Designing a minibinder for the tyrosine recombinase XerD

A tyrosine set between two leucines in a helix is the most distinctive residue of this site, offering both a broad ring and a polar tip. It belongs to our target, the bacterial tyrosine recombinase XerD.

Target sequence: MAQAKTLTKEEMTRVLDYINTRRFAQRNRAMMLLTHLAGLRIGEVACLRWSDVTNSDGKIKDEIRLLPDMTKGRHARTVFINSKLKIELQTYADQAKCIDRCYPFFATQKSIKSGFSANSLSQTIALLYEGAGLEGASSHSGRRTFLTNLANKGTSIHLLKSLAGHRSIQTTALYLYSSPIQLKAVVELV

Starting binder, 66 residues: MSRLDSLSPAERRELFREALELLDNGEFDFDELPFPPGAESPEGKAALRALARRAIEADQAAEDAQ

Backbone model:
Amino acid sequence: MAQAKTLTKEEMTRVLDYINTRRFAQRNRAMMLLTHLAGLRIGEVACLRWSDVTNSDGKIKDEIRLLPDMTKGRHARTVFINSKLKIELQTYADQAKCIDRCYPFFATQKSIKSGFSANSLSQTIALLYEGAGLEGASSHSGRRTFLTNLANKGTSIHLLKSLAGHRSIQTTALYLYSSPIQLKAVVELV
Amino acid sequence: MSRLDSLSPAERRELFREALELLDNGEFDFDELPFPPGAESPEGKAALRALARRAIEADQAAEDAQ
Repeated sequence: MAQAKTLTKEEMTRVLDYINTRRFAQRNRAMMLLTHLAGLRIGEVACLRWSDVTNSDGKIKDEIRLLPDMTKGRHARTVFINSKLKIELQTYADQAKCIDRCYPFFATQKSIKSGFSANSLSQTIALLYEGAGLEGASSHSGRRTFLTNLANKGTSIHLLKSLAGHRSIQTTALYLYSSPIQLKAVVELV
Repeated sequence: MSRLDSLSPAERRELFREALELLDNGEFDFDELPFPPGAESPEGKAALRALARRAIEADQAAEDAQ
């Protein structure tokens, strides 16, 4: 089976350049970048409400609290919004304009009150990667790229646990422990 | 490279025990990080299980020797 592709910085630039040529450019940039820069799963992006992302004055928060009903593992976690991502989210928020803080942050023309389903957003993201020529990329690629970059930069396991979520830390721990050299050595002993 | 050294031996053993459970019940998410090609094969999974078991045993042995 094929794993979802991770993206280099150059490939991410290509995807963002492609998105800029299509309808809903700022919305699609913001959704994509939440997965790449803050590690959200695509289903979590689909569930975000204005109240989750913005302060009462309309400014983008520095952190987003993902509640248990929003996460795959049903454990709450906090994700952090860096300055680059904050600018992208603020630009989208200023364009879209909040009607009701309980409404989806990312709305379609048809579904302002319900937004995207996880499935429809996954498909949208996959088509954007395909259109940009990124074969093998999918709605999982952003979070995978985020976690891979953090792991490869020597991020502490305690911080990774917080950022990845409860159910993902076991995968991360085994990945860190099972370096390709160690795994190859074990296979050769058989 | 981030090491698991900041975890206590007990914490590491529990994480690896949980990883074994996920491998055994088919819920281990190979898409989260770039495992080598073949890691999802029966042989790759067996190698990962063996590695996790050795880590658990090593942590237990170190604790017993204190």

Every structure and binding effect here comes from computation rather than measurement. Each design makes swaps in the best design so far, initially the starting binder, which has no reliable modelled position on XerD.

1. Q: What do L15A, F30Y, A47K and L48F do to the binder? A: Predicted binding is weaker. Helix 1 loses nonpolar bulk, a loop ring gains a hydroxyl, and helix 2 gains a charge and a ring. Neither version docks reliably, so contacts cannot explain the result.

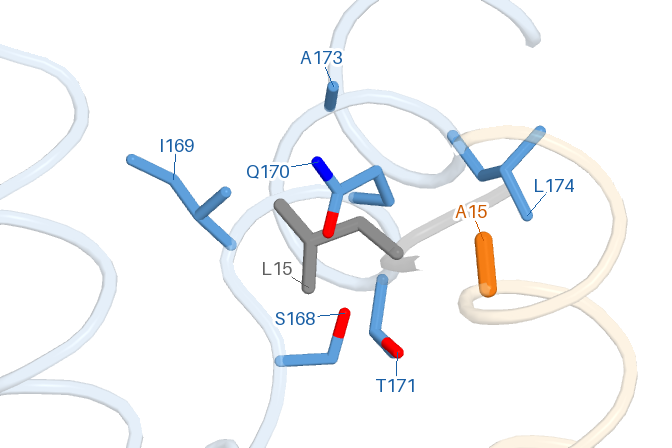
L15A near target S168, I169, Q170, T171, A173 and L174, with the old side chain gray, the new one orange and target residues blue. In every panel, a dashed line is a polar contact in that particular model; the text follows the consensus of the predictions, so the two can differ.

2. Q: How does the binder fare with S6M, F35M and L48F? A: These swaps are expected to hurt. Flexible methionines replace a small polar residue and an aromatic one in the loops, while helix 2 grows bulkier. The binder's placement remains uncertain.

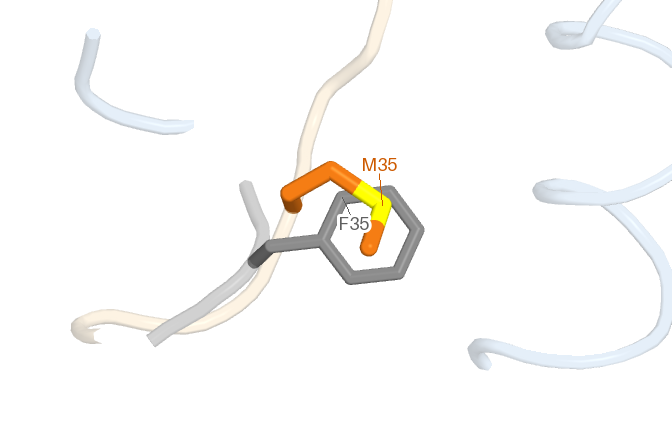
F35M, with the old binder overlaid on the new pose and no target residue close enough to draw.

3. Q: What about E40S in a loop, with R54D and A55D in helix 2? A: The set is predicted to impair binding. Aspartate suits the middle of a helix poorly, so two in a row may unsettle the binder itself.

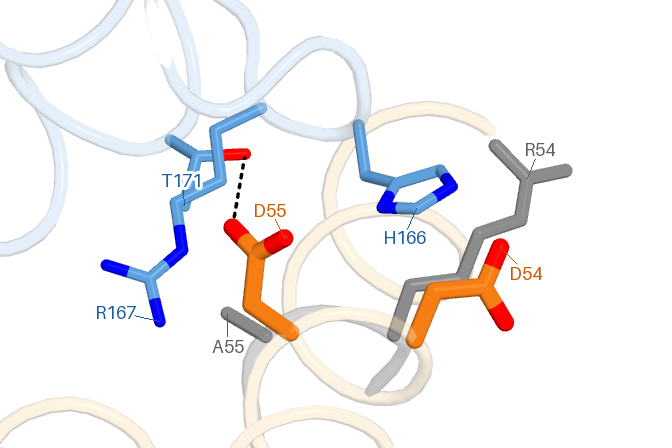
R54D and A55D near target H166, R167 and T171, with the old binder overlaid on the new pose.

4. Q: What follows from L23V and D29P? A: Binding is predicted to weaken. Valine has less helical preference than the leucine it replaces in helix 1, and proline restricts the loop and removes a backbone NH. Either could contribute.

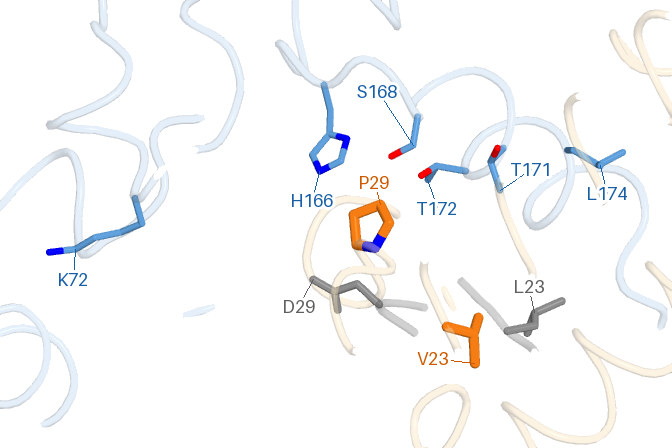
D29P and L23V with target K72, H166, S168, T171, T172 and L174.

5. Q: How do the loop swaps L4D and E32Q play out? A: The pair is expected to hurt. One puts a charge in place of a greasy side chain, and the other neutralizes an acid. No trustworthy interface emerges to explain the loss.

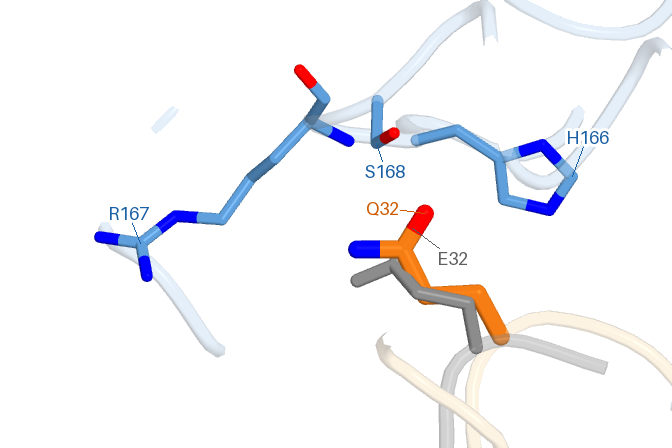
E32Q near target H166, R167 and S168, with the old binder overlaid on the new pose.

6. Q: What happens with L4V, L7K and F28Y? A: Predicted binding is weaker. All three make the binder's loops less hydrophobic, which might cost packing within the binder or against XerD.

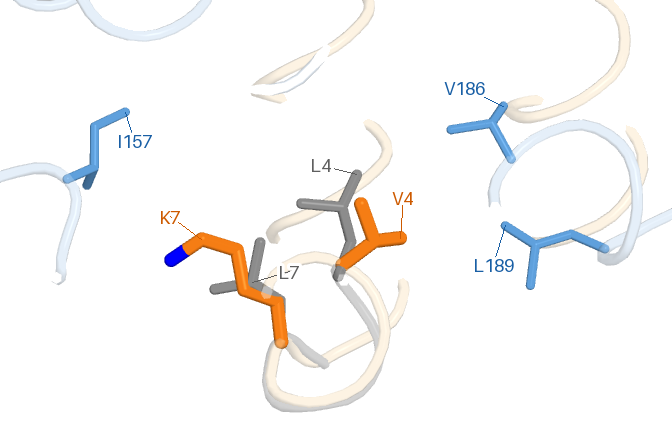
L4V and L7K near target I157, V186 and L189, with the old binder overlaid on the new pose.

7. Q: And S2L, F16N, P34T and F35R? A: Together they are predicted to impair binding. Phenylalanines in helix 1 and a loop become polar, a rigid proline goes, and a leucine appears near the chain's start. Lost aromatic packing is one possible cause.

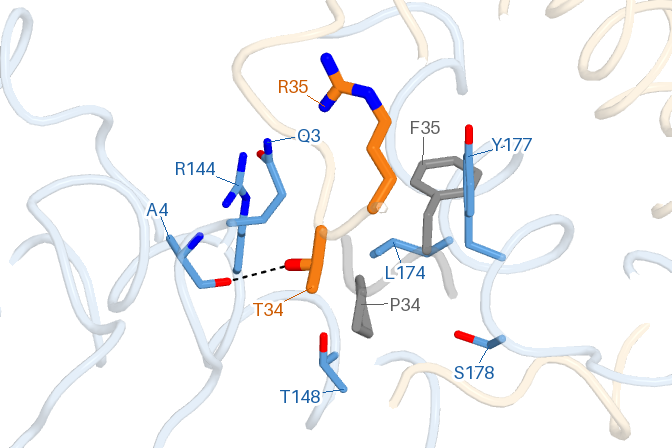
F35R and P34T with target Q3, A4, R144, T148, L174, Y177 and S178.

8. Q: What comes of L4I, F28D, E32A and L51V? A: Modelled binding weakens. In the loops, a branch moves, a ring becomes an acid and another acid disappears, while helix 2 loses some bulk. Without a dependable pose, the cause stays open.

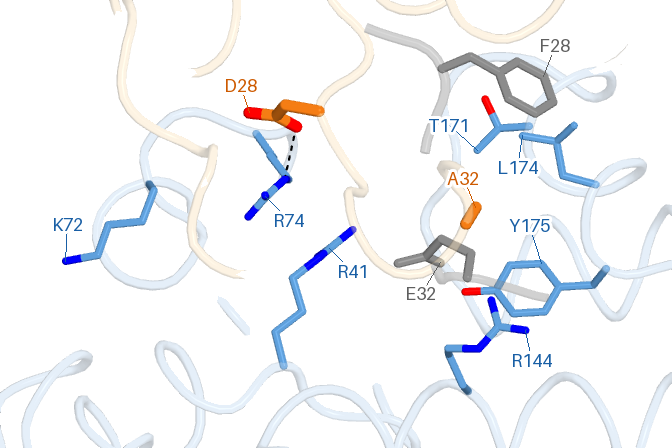
E32A and F28D with target R41, K72, R74, R144, T171, L174 and Y175.

9. Q: What is the effect of E27D and F35N? A: These loop swaps are expected to hurt. An acid shortens and a ring becomes a small amide. Each design replacing binder F35 has fared worse, hinting that the ring matters, though it never changes alone.

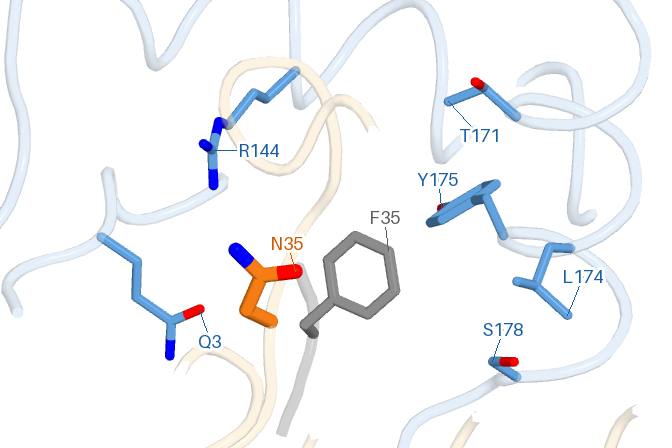
F35N with target Q3, R144, T171, L174, Y175 and S178.

10. Q: How does helix 2 take A47G and A52I? A: Predicted binding is weaker. Two helix-friendly alanines give way to flexible glycine and bulky isoleucine, possibly disturbing the fold. The starting binder is still the best design so far.

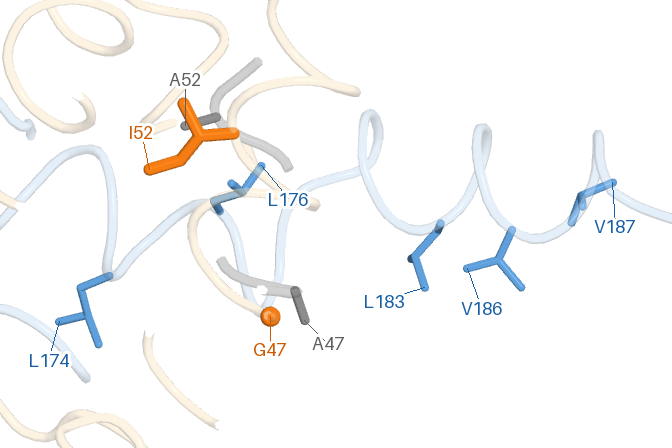
A52I and A47G with target L174, L176, L183, V186 and V187.

11. Q: What do the loop swaps R3N, E32D and L33M do? A: They are predicted to improve binding, and a credible pose appears. Binder N3 hydrogen-bonds to the backbone of target A151 and T155 and rests against G154 and L176. Binder D32 forms salt bridges with target R41 and R143, hydrogen-bonds to S168 and touches L147. Binder M33 nestles among target L147, T171, T172 and Y175. An amide for exposed backbone, an acid for arginines and a pliable nonpolar chain for a largely hydrophobic patch all make sense, though none is tested alone. All three carry forward.

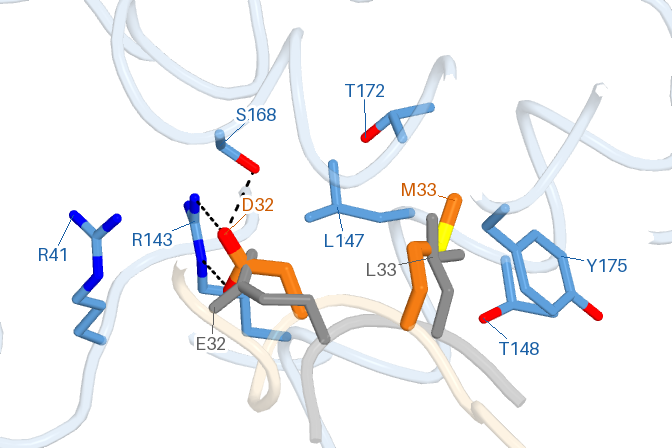
L33M and E32D with target R41, R143, L147, T148, S168, T172 and Y175.

12. Q: What happens with L15I and P36S? A: Predicted binding is essentially unchanged. In helix 1, binder L15 touches target I169, Q170 and A173, whereas I15 reaches only Q170. The loop loses the backbone hydrogen bond from binder P36 to target Q3. Binder A19 and F28 now meet target Q170, perhaps compensating. The best design so far stays as it is.

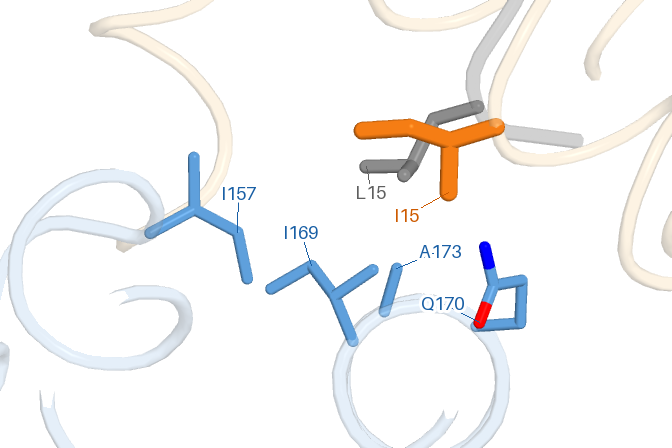
L15I with target I157, I169, Q170 and A173.

13. Q: What if L15I and P36S come with N25S and L51I? A: Predicted binding is stronger, and the pose shifts. In helix 2, binder L51 touched target S178, while I51 lies against L174 and Y177, better partners for a hydrocarbon. Binder I15 keeps target I169 and Q170 but loses A173, and neither new serine holds a lasting contact. Binder A19 and F28 gain target Q170, and binder D29 hydrogen-bonds to the backbone of target R167. Binder L4, E27 and F30 lose their links to target I157, R167 and R144, respectively. Comparison with design 12 points to N25S or L51I, with the contacts suggesting the latter. All four swaps are kept.

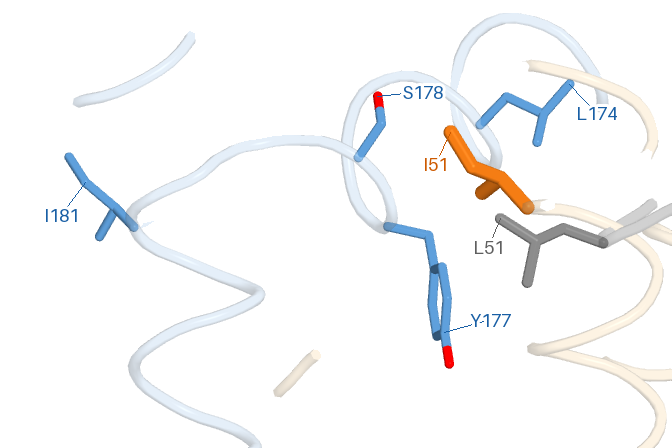
L51I with target L174, Y177, S178 and I181.

14. Q: How do I15F and I51F compare? A: They are expected to hurt badly. The isoleucines fit against target I169 and Q170, and L174 and Y177, respectively, but with phenylalanines the binder has no convincing placement. One or both rings may be too large.

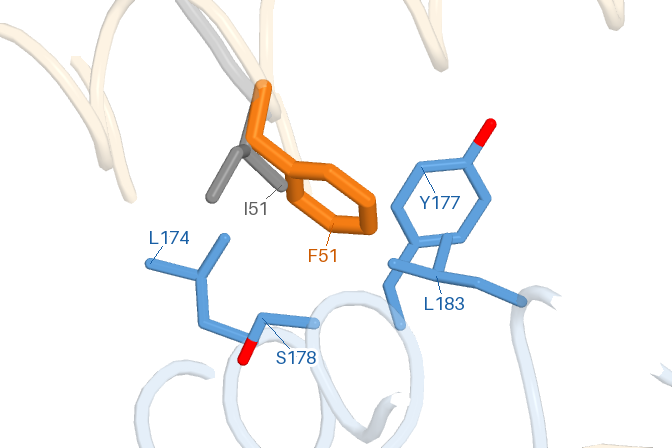
I51F near target L174, Y177, S178 and L183, with the variant overlaid on the earlier pose.

15. Q: Where do N3I and L22G lead? A: Predicted binding is much weaker. Binder I3 touches target T155, L160 and L176, but its side chain cannot make asparagine's hydrogen bonds. Binder G22 gives up leucine's contact with target Q170 and may loosen helix 1. As the pose shifts, binder A19 and F28 also leave Q170. Binder D29 trades its hydrogen bond to target R167 for a salt bridge with R41, and binder D31 gains target H140 and R144, apparently too little compensation.

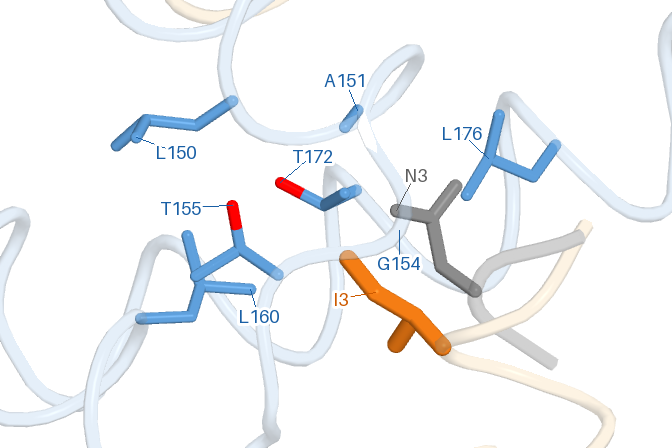
N3I with target L150, A151, G154, T155, L160, T172 and L176.

16. Q: What about N3M, F16Y and F35Q? A: The trio is predicted to impair binding severely, and the pose becomes unreliable. Methionine lacks the amide that binder N3 offers the target backbone. F16Y adds a hydroxyl where helix 1 meets target A173, L174 and Y177, possibly an awkward place to bury one. Binder F35 only grazes target S178, so any cost of replacing it may lie within the binder.

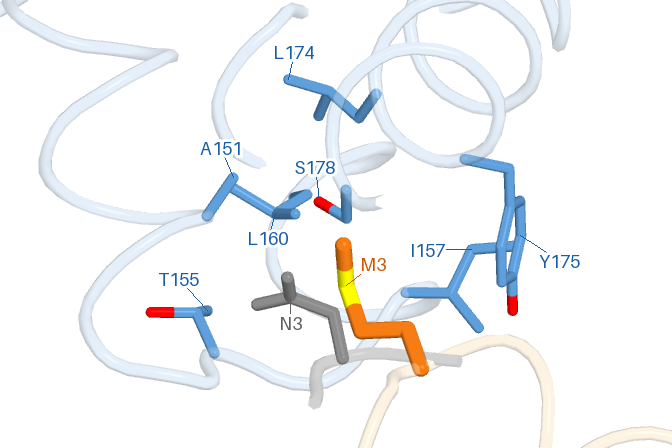
N3M with target A151, T155, I157, L160, L174, Y175 and S178.

17. Q: What results from D29T and A58Y? A: Modelled binding is far weaker, with no dependable pose. Binder D29 forms a salt bridge with target R74 and hydrogen bonds to R167 and T171, and threonine removes its charge. In helix 2, a large ring replaces A58, which just brushes target Y177. Lost attraction or crowding could be responsible. Design 13 remains the best design so far.

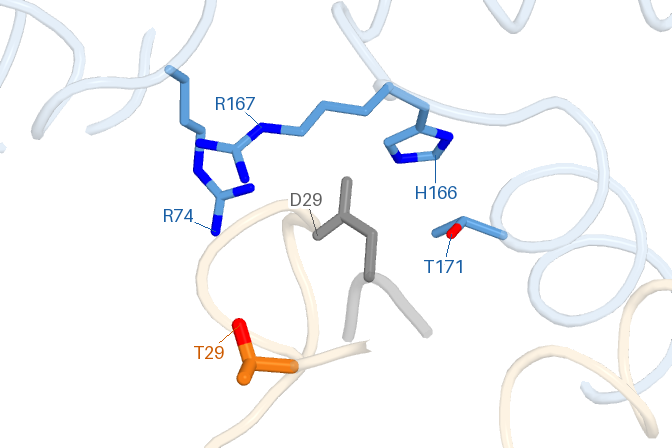
D29T near target R74, H166, R167 and T171, with the variant overlaid on the earlier pose.

18. Q: What do P9Y in helix 1 and A46E in helix 2 do? A: They are expected to help greatly, although neither position steadily touches XerD before or after. Elsewhere, binder M1 gains target L176 and Q182. Binder N3 adds a backbone-to-backbone hydrogen bond with target I157 while losing its packing against A151, and binder D29 loses its hydrogen bond to target R167. The swaps may reposition the start of the chain, but the contacts give no direct explanation. Both are kept.

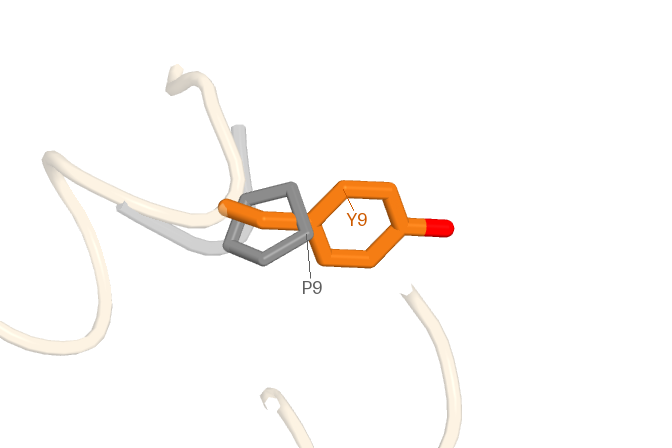
P9Y, with no target residue close enough to draw.

Design 18 is the best overall, with a confidently modelled interface and far stronger predicted binding than the start. It carries R3N, P9Y, L15I, N25S, E32D, L33M, P36S, A46E and L51I.

Final sequence: MSNLDSLSYAERREIFREALELLDSGEFDFDDMPFSPGAESPEGKEALRAIARRAIEADQAAEDAQ

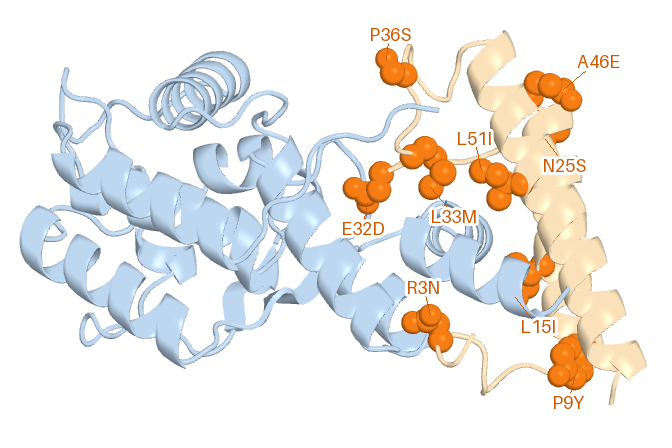
The whole final complex, with the target pale blue, the binder pale orange and side chains that differ from the start as orange spheres.

So what does XerD want from a binder? The predictions favor nonpolar cover for the target's helical stretch from I169 to Y177. Binder I15, A19, L22 and F28 gather around target Q170, while binder F16, M33, L48, I51 and A55 between them cover target L174, Y175 and Y177.

They also favor an acidic loop facing the target's arginines. Binder D29 pairs with target R74, D31 with R41, R74 and R143, and D32 with R143. At binder position 3, they favor a small amide that can hydrogen-bond to the backbone of target A151 and T155, with nonpolar binder M1 and L4 packing nearby.

The predictions disfavor phenylalanines at binder positions 15 and 51 together, and designs that make N3 greasy, strip L22 to glycine, neutralize D29, or replace F16 or F35. Those swaps all come in groups, so each warning is an inference. Positions away from the interface deserve attention too, since Y9 and E46 together bring a large predicted gain without any steady hold on the target.